Student: The target is a Campylobacter glycosyltransferase family A protein: MNNFKIGIIVAVYNSYPYIKKCVESLINQTYQNIEICLVNDGSTDKDTLDFLNNVINIDDRIIVINKPNGGAGSARNVGIDYFNNIKANIIGGGVRLCNVCR

The starting nanobody, numbered sequentially, is: QVQLVESGGGLVQTGDSLRLSCAASGRTSTLLAMGWFRQAPGKERELVAAISLIDGSTYYADFAKGRFTISRDNAKNMLYLRMSSLKPEDTAVYYCAASRMDSIGRRPEDYKYWGQGTQVTVSS

Folding the sequences together gives this model.
């Protein structure tokens, strides 16, 4: 049986409502064994911040990491570090990284 | 998918110290912030202390500053609250809580996962 988890990284910077549409499309994918890491790259607009504060209640596969603004590359590196850390704790499968830029 | 179990509560006397423990199990890699809340009879649940599991930053309620220390052991998936100089007003049920967001929330609704609580009673 295939039980690989796909780790998805989304860099977020002042991107509401696009980020809402992006998260909805990821949640509704056919492949369900995913983890979605939203990396907030120091967003400042209220709508993006409000969305990020509530998004973990939408789906249990979503986590949020906040960082100071540093650009999409630095946000992606935060997500990669997160997924690399959890790879050491995986039993029975692996994590495949999928970078979904904003 | 995440379970939190508190231990270490009990009856102690004013001035005593006590260490609460919280064991996390299940998909603990998704936990990015954890905290301790307490609820005294007739009062609302209130934050005691919290810690980000990403950068280690901490927050303490004013009543806890200088007396309580939050810490964690990632290898054992344990969260601790060391309480010293305990007072009768510290009597409460203490809850372990966790979030999938790394920012420290101060309200109970900011935390998705909860333990069943452990009673701490401080006699005069």
């Amino acid at each position: 049986m295939n039980n690989f988890k796909i780790g998805i990284i989304v860099a977020v910077y002042n991107s509401y409502p696009y980020i809402k549409k992006c998260v909805e499309s990821l949640i509704n994918q056919t492949y369900q064994n995913i983890e979605i890491c939203l990396v907030n790259d120091g967003s400042t607009d209220k709508d993006t911040l409000d969305f990020l504060n509530n998004v973990i209640n939408i789906d249990d596969r979503i986590i949020v990491i906040n960082k100071p603004n540093g650009g999409a590359g630095s946000a992606r590196n935060v997500g990669i570090d997160y997924f690399n850390n959890i790879k050491a704790n995986i039993i029975g499968g692996g994590v495949r990284l999928c970078n979904v830029c904003r | 998918q995440v379970q939190l179990v508190e231990s270490g509560g009990g009856l102690v006397q004013t001035g005593d110290s006590l260490r609460l423990s919280c064991a996390a199990s299940g998909r603990t890699s998704t936990l990015l912030a954890m905290g301790w809340f307490r609820q005294a009879p007739g009062k609302e649940r209130e934050l005691v202390a919290a810690i980000s599991l990403i950068d280690g930053s901490t927050y303490y309620a004013d009543f806890a500053k200088g007396r309580f220390t939050i810490s964690r052991d990632n290898a054992k998936n344990m969260l601790y609250l060391r309480m010293s100089s305990l007072k009768p007003e510290d009597t409460a049920v203490y809850y372990c809580a966790a979030s999938r967001m790394d920012s420290i929330g101060r309200r109970p609704e900011d935390y998705k996962y909860w333990g069943q609580g452990t009673q701490v009673t401080v006699s005069s």

Tutor: All structures and binding effects here are predictions, not measurements.

Student: What do the binder mutations Thr30Arg, Met101Leu and Asp102Asn together do to the interaction?

Tutor: They are predicted to loosen it greatly. In the starting design, our template, Thr30 in CDR1 rests on target Ile63. In CDR3, Met101 touches target Asn53 and Val64, while Asp102 hydrogen-bonds to target Val64 and Asn66. The variant has no reliable placement, and no single mutation can be blamed.

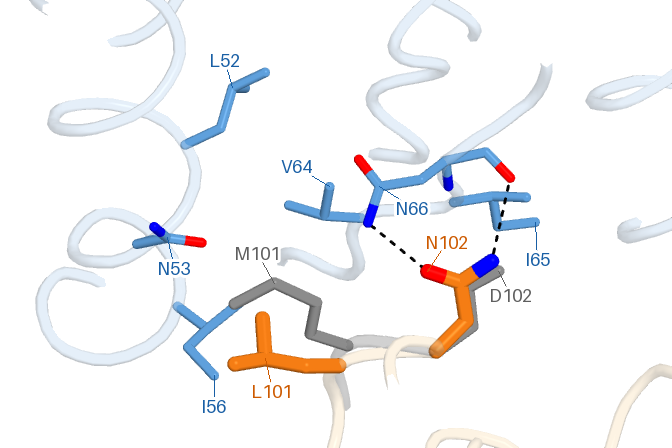
Asp102Asn and Met101Leu near target Asn53, Val64 and Asn66, with old side chains gray, new ones orange and target residues blue. Dashes in these pictures mark polar contacts in a single prediction; some don't hold up in repeat predictions, and the text doesn't count them.

Student: Is Thr30Pro enhancing, neutral or detrimental for affinity?

Tutor: Strongly detrimental, as modelled. Threonine's contact with target Ile63 gives way to an uncertain pose. Proline restricts the backbone and lacks an amide hydrogen, so it may distort CDR1.

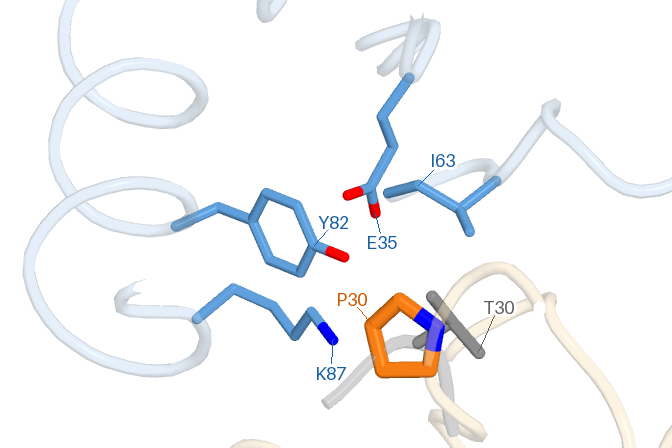
Thr30Pro beside target Ile63 and Tyr82.

Student: Does a variant with Leu32Tyr, Arg100Ile and Met101Val lose or gain affinity?

Tutor: It loses much of its predicted affinity. Leu32 in CDR1 lies against target Ile63 and Ile65, and Arg100 in CDR3 hydrogen-bonds to the target backbone at Ile56, Asp59 and Ile62. An isoleucine side chain cannot make those bonds, but with Met101 also changed and no dependable pose, the cause stays open.

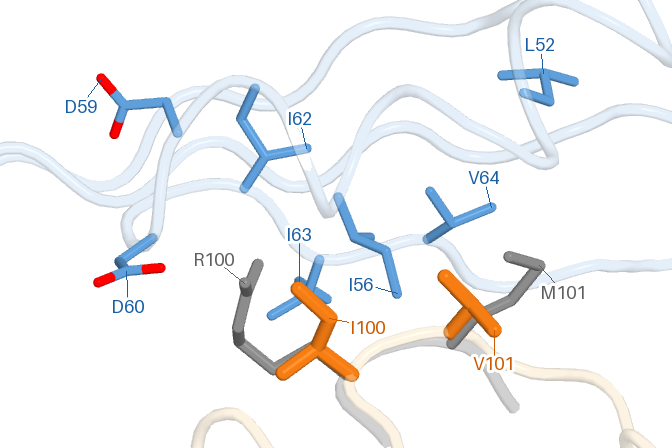
Arg100Ile and Met101Val laid onto the template's pose, near target Ile56, Asp59 and Val64.

Student: Does Arg27Phe strengthen or weaken the complex?

Tutor: It weakens the computed complex severely. Arg27 in CDR1 sits near target Lys5, another positive charge, so removing it might look helpful. Yet the phenylalanine variant finds no convincing fit, which that contact doesn't explain.

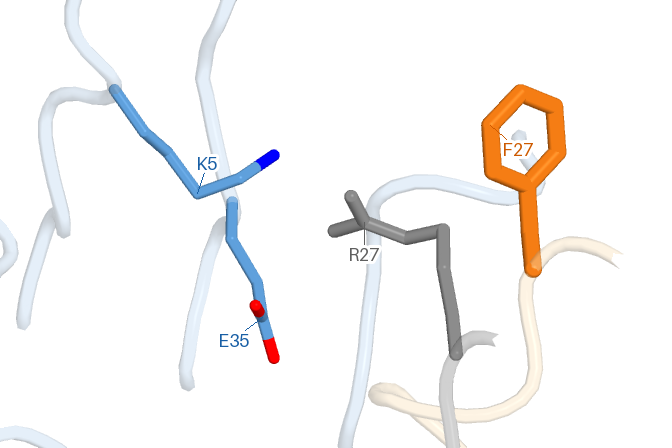
Arg27Phe with target Lys5 and Glu35.

Student: Does Arg27Gly bind more tightly than the template?

Tutor: No, far less tightly in the prediction. Glycine also removes the charge near target Lys5 and leaves the pose unresolved. Phenylalanine's bulk is therefore unlikely to be the whole problem; arginine seems to supply something useful.

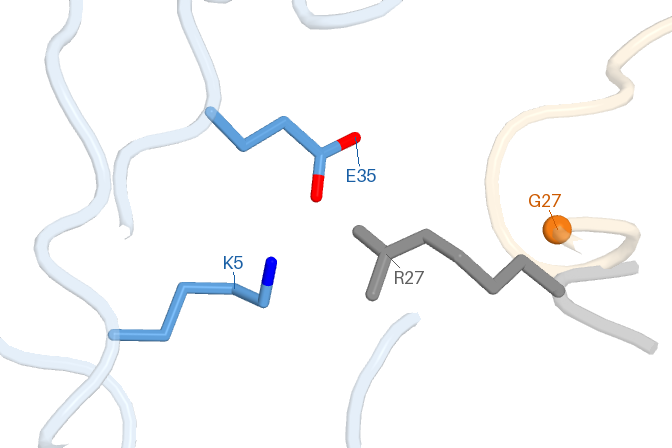
Arg27Gly near target Lys5 and Glu35.

Student: What happens to the interaction with Ser99Met, Arg100Met and Met101Trp?

Tutor: It is expected to loosen sharply. Ser99 in CDR3 only grazes target Ile56, but its neighbours Arg100 and Met101 engage both a target helix and the strand around Val64. Lost hydrogen bonds or added bulk could matter, though the new contacts are unknown.

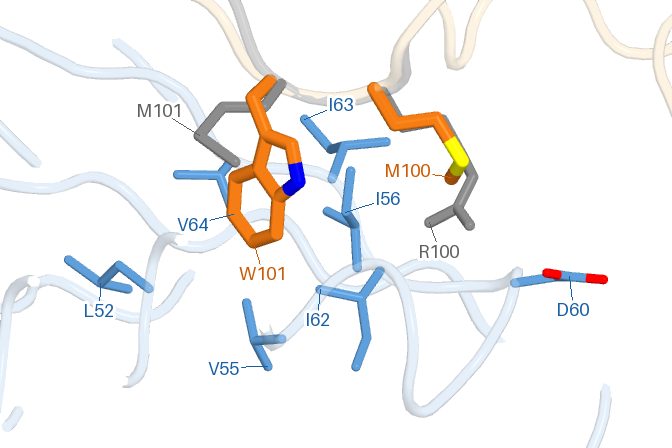
Met101Trp and Arg100Met on the template's pose, with target Leu52, Ile56 and Val64.

Student: How would you classify the effect of Leu32Met on affinity?

Tutor: Highly detrimental, by the prediction. Leucine covers target Ile63 and Ile65, whereas the methionine variant cannot be placed with confidence. Both side chains are hydrophobic, so this patch may prefer leucine's branched shape to a flexible chain.

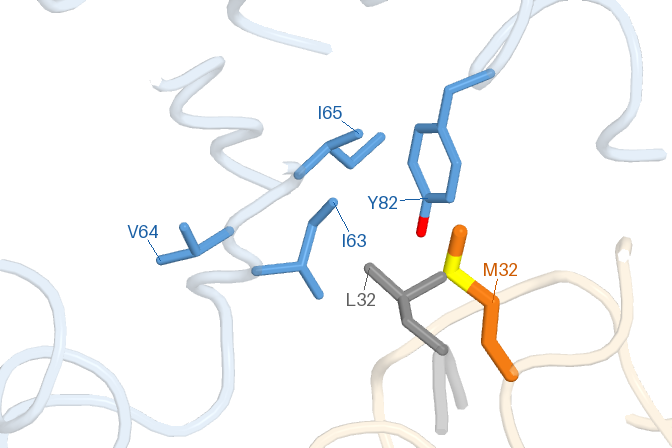
Leu32Met beside target Ile63, Ile65 and Tyr82.

Student: Is affinity gained or lost with Thr30Ser, Arg100Tyr and Asp102Thr?

Tutor: A great deal is lost in the model. The mutations trim the side chain touching target Ile63, remove the arginine that bonds to the target backbone, and replace the aspartate bonded to target Asn66. No trustworthy pose emerges, and their effects can't be separated.

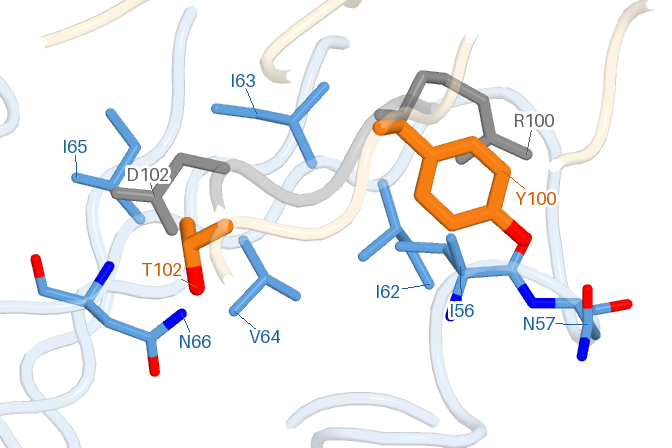
Arg100Tyr and Asp102Thr on the template's pose, near target Ile56, Val64 and Asn66.

Student: Is the complex stronger or weaker with Arg100Glu?

Tutor: Much weaker, as computed. Arginine donates hydrogen bonds to the backbone of target Ile56, Asp59 and Ile62. The variant's pose is uncertain, but glutamate's carboxylate cannot donate those bonds and may be repelled by target Asp59 and Asp60.

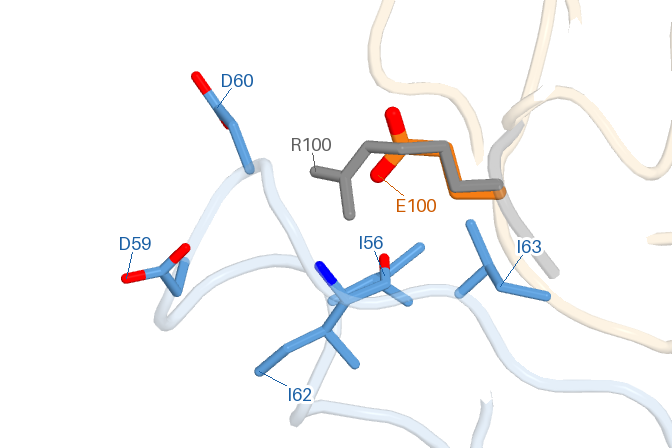
Arg100Glu on the template's pose, with target Asp59, Asp60 and Ile62.

Student: Does Asp102Phe give tighter binding?

Tutor: No, predicted binding is far looser. Aspartate pairs its backbone with target Val64, touches Ile65 and hydrogen-bonds to both backbone and side chain of Asn66. The variant has no settled position, plausibly because a large nonpolar ring suits this polar spot poorly.

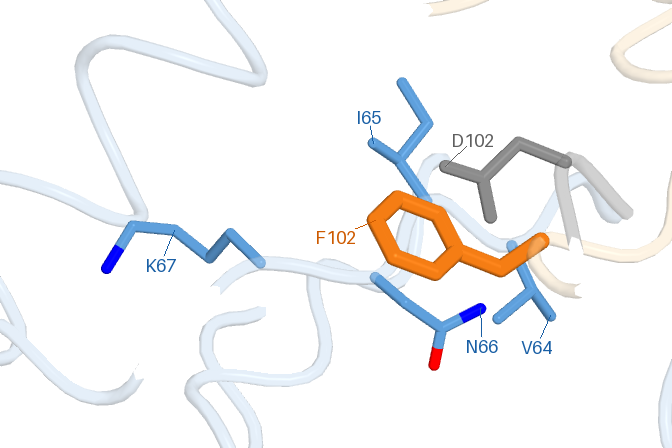
Asp102Phe on the template's pose, beside target Val64, Ile65 and Asn66.

Student: What do Ser29Ala, Ile54Phe and Arg100Thr do to the interaction?

Tutor: They loosen the modelled interaction greatly. Ser29 in CDR1 bonds through its backbone to target Tyr82 and leans on Ile86, while Ile54 in CDR2 just brushes target Ile65. The new contacts can't be read reliably. Losing Arg100 is a reasonable suspect, but this round doesn't isolate it.

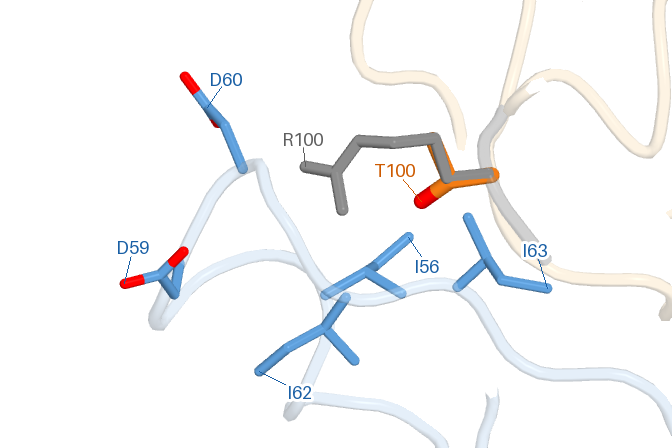
Arg100Thr on the template's pose, near target Ile56, Asp59 and Ile62.

Student: Is Arg27Tyr enhancing, neutral or detrimental?

Tutor: Very detrimental to computed affinity. Like phenylalanine and glycine, tyrosine yields no credible pose. All lack the positive charge, which may be useful because target Glu35 lies nearby as well as Lys5.

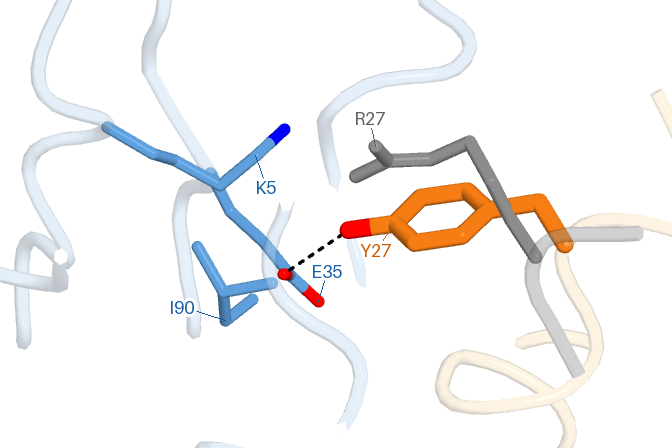
Arg27Tyr with target Lys5, Glu35 and Ile90.

Student: Does the Thr30Ile variant lose or gain affinity?

Tutor: It gains predicted affinity and becomes the template. Isoleucine sits against target Ile63 as threonine does, keeping the branch near the backbone while offering more nonpolar surface, which probably suits that partner. Lys112 in the binder's CDR3 also picks up contact with target Ile56 and a hydrogen bond to Asn57, so some benefit may be indirect.

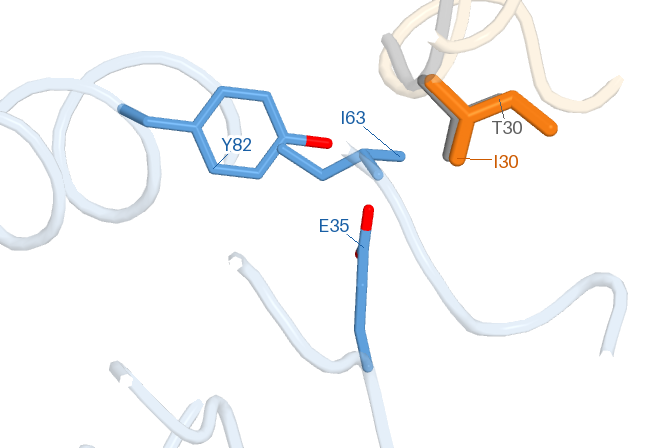
Thr30Ile beside target Glu35, Ile63 and Tyr82.

Student: Does Met101Leu alone strengthen or weaken this complex?

Tutor: It weakens it greatly in the prediction, so methionine stays. In this template Met101 reaches target Asn53, Ile56 and Val64. Leucine keeps Ile56 and Val64 but loses Asn53, perhaps because it is shorter and offers no polar bond in exchange.

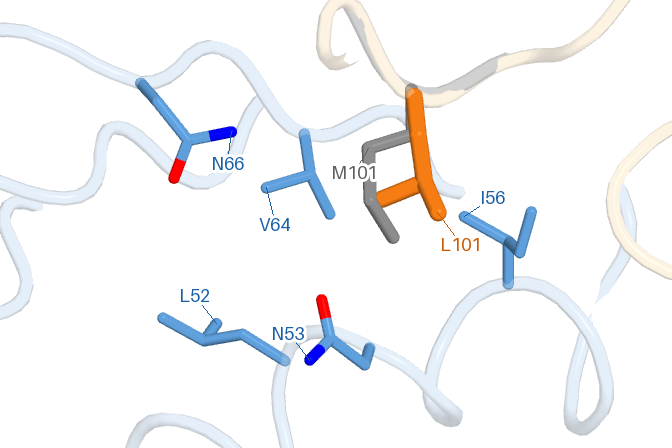
Met101Leu among target Asn53, Ile56 and Val64.

Student: Does Met101Asn bind more tightly than the template?

Tutor: Yes, it is predicted to, and it is carried forward with Ile30. Asparagine gives up packing against target Asn53 and Ile56, keeps Val64, and adds hydrogen bonds to the Leu52 backbone and to Asn66. Since leucine is similar in size, the polar amide probably makes the difference.

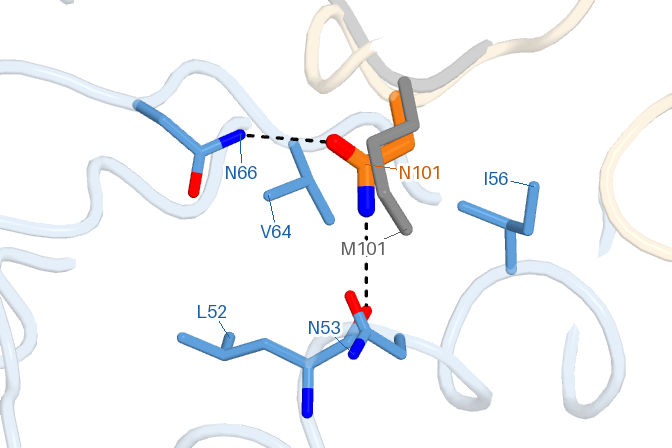
Met101Asn among target Leu52, Val64 and Asn66.

Student: What does Ile54Leu do to the interaction?

Tutor: Nothing notable; the modelled interaction holds, and the template keeps Ile54. That residue now rests against target Ile65, and leucine does the same, suggesting either hydrophobic shape serves.

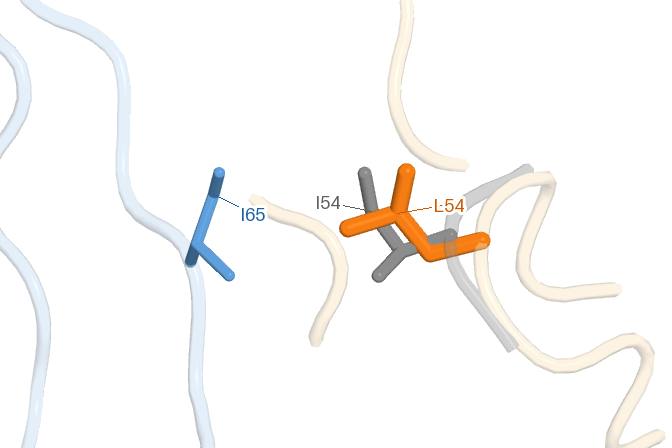
Ile54Leu next to target Ile65.

Student: How do you classify Ile30Val, Leu53Thr and Ser103Lys together?

Tutor: As enhancing predicted affinity, and all three enter the template. Val30 keeps the contact with target Ile63. Binder position 53 in CDR2 has no lasting target contact before or after. In CDR3, Ser103 only skims target Asn66, whereas Lys103 hydrogen-bonds to target Asn53. Binder Arg27 also gains a bond to the backbone of target Asp60. Lysine's reach may help, but no mutation can be credited alone.

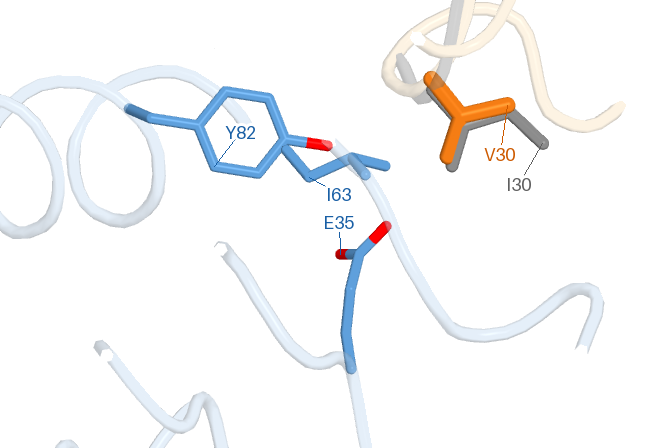
Ile30Val near target Glu35, Ile63 and Tyr82.

Student: Do Arg27Tyr, Arg100Tyr and Lys112Gly bring a gain or a loss of affinity?

Tutor: A large computed loss, so the template stands. There, Arg27 forms a salt bridge with target Glu35 besides its bond to Asp60, Arg100 grips the target backbone, and Lys112 engages target Ile56 and Asn57. Replacing these positive side chains leaves the pose in doubt, with each one's share unknown.

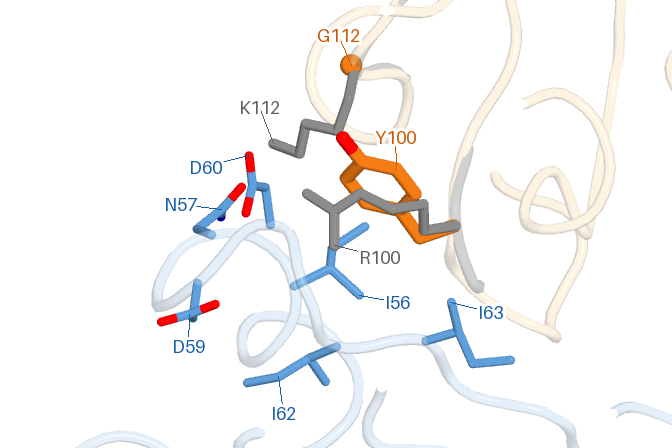
Arg100Tyr and Lys112Gly on the template's pose, with target Ile56, Asn57 and Asp60.

Student: Does Arg100Ile by itself strengthen or weaken the complex?

Tutor: It is predicted to weaken it severely and is not kept. Isoleucine still touches target Ile56 and Ile63 and pairs its backbone with Val64, but loses the Asp60 contact and the bonds to the backbone of Ile56, Asp59 and Ile62. The binder shifts: its Ile54 leaves target Ile65, and its Lys103 and Lys112 lose their bonds to target Asn53 and Asn57. Arginine's hydrogen bonds thus appear to position the wider interface.

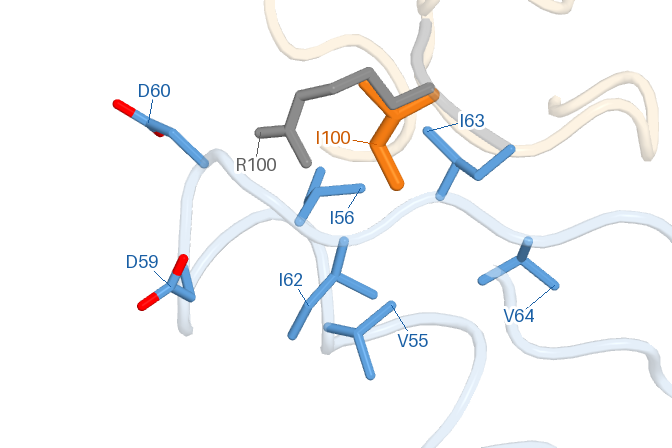
Arg100Ile among target Ile56, Asp59, Ile62 and Ile63.

Student: Which design is best overall?

Tutor: The one carrying Thr30Val, Leu53Thr, Met101Asn and Ser103Lys. It is predicted to bind far better than the start, with a confidently modelled interface: QVQLVESGGGLVQTGDSLRLSCAASGRTSVLLAMGWFRQAPGKERELVAAISTIDGSTYYADFAKGRFTISRDNAKNMLYLRMSSLKPEDTAVYYCAASRNDKIGRRPEDYKYWGQGTQVTVSS

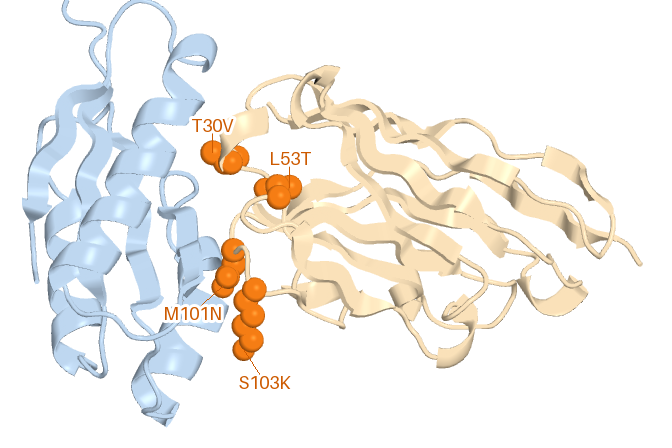
The whole final complex, with the target pale blue, the binder pale orange and side chains that differ from the start as orange spheres.

Student: What does this target want from a binder?

Tutor: The predictions favor a CDR3 that pairs with the target strand at Val64 through the backbones of Arg100 and Asp102, then adds polar side-chain contacts. Arg100 bonds to the target backbone at Ile56, Asp59 and Ile62, while Asn101 and Asp102 meet target Asn66. Lys103 and Lys112 reach target Asn53 and Asn57, though neither is tested alone.

Over target Ile63 and Ile65, they favor branched hydrophobic side chains: valine or isoleucine at binder position 30, leucine at 32, and isoleucine or leucine at 54. They also favor keeping Arg27 near target Glu35, despite the neighbouring Lys5.

They argue against replacing Arg27 or Arg100, and against proline at binder position 30, methionine at 32, leucine at 101 or phenylalanine at 102.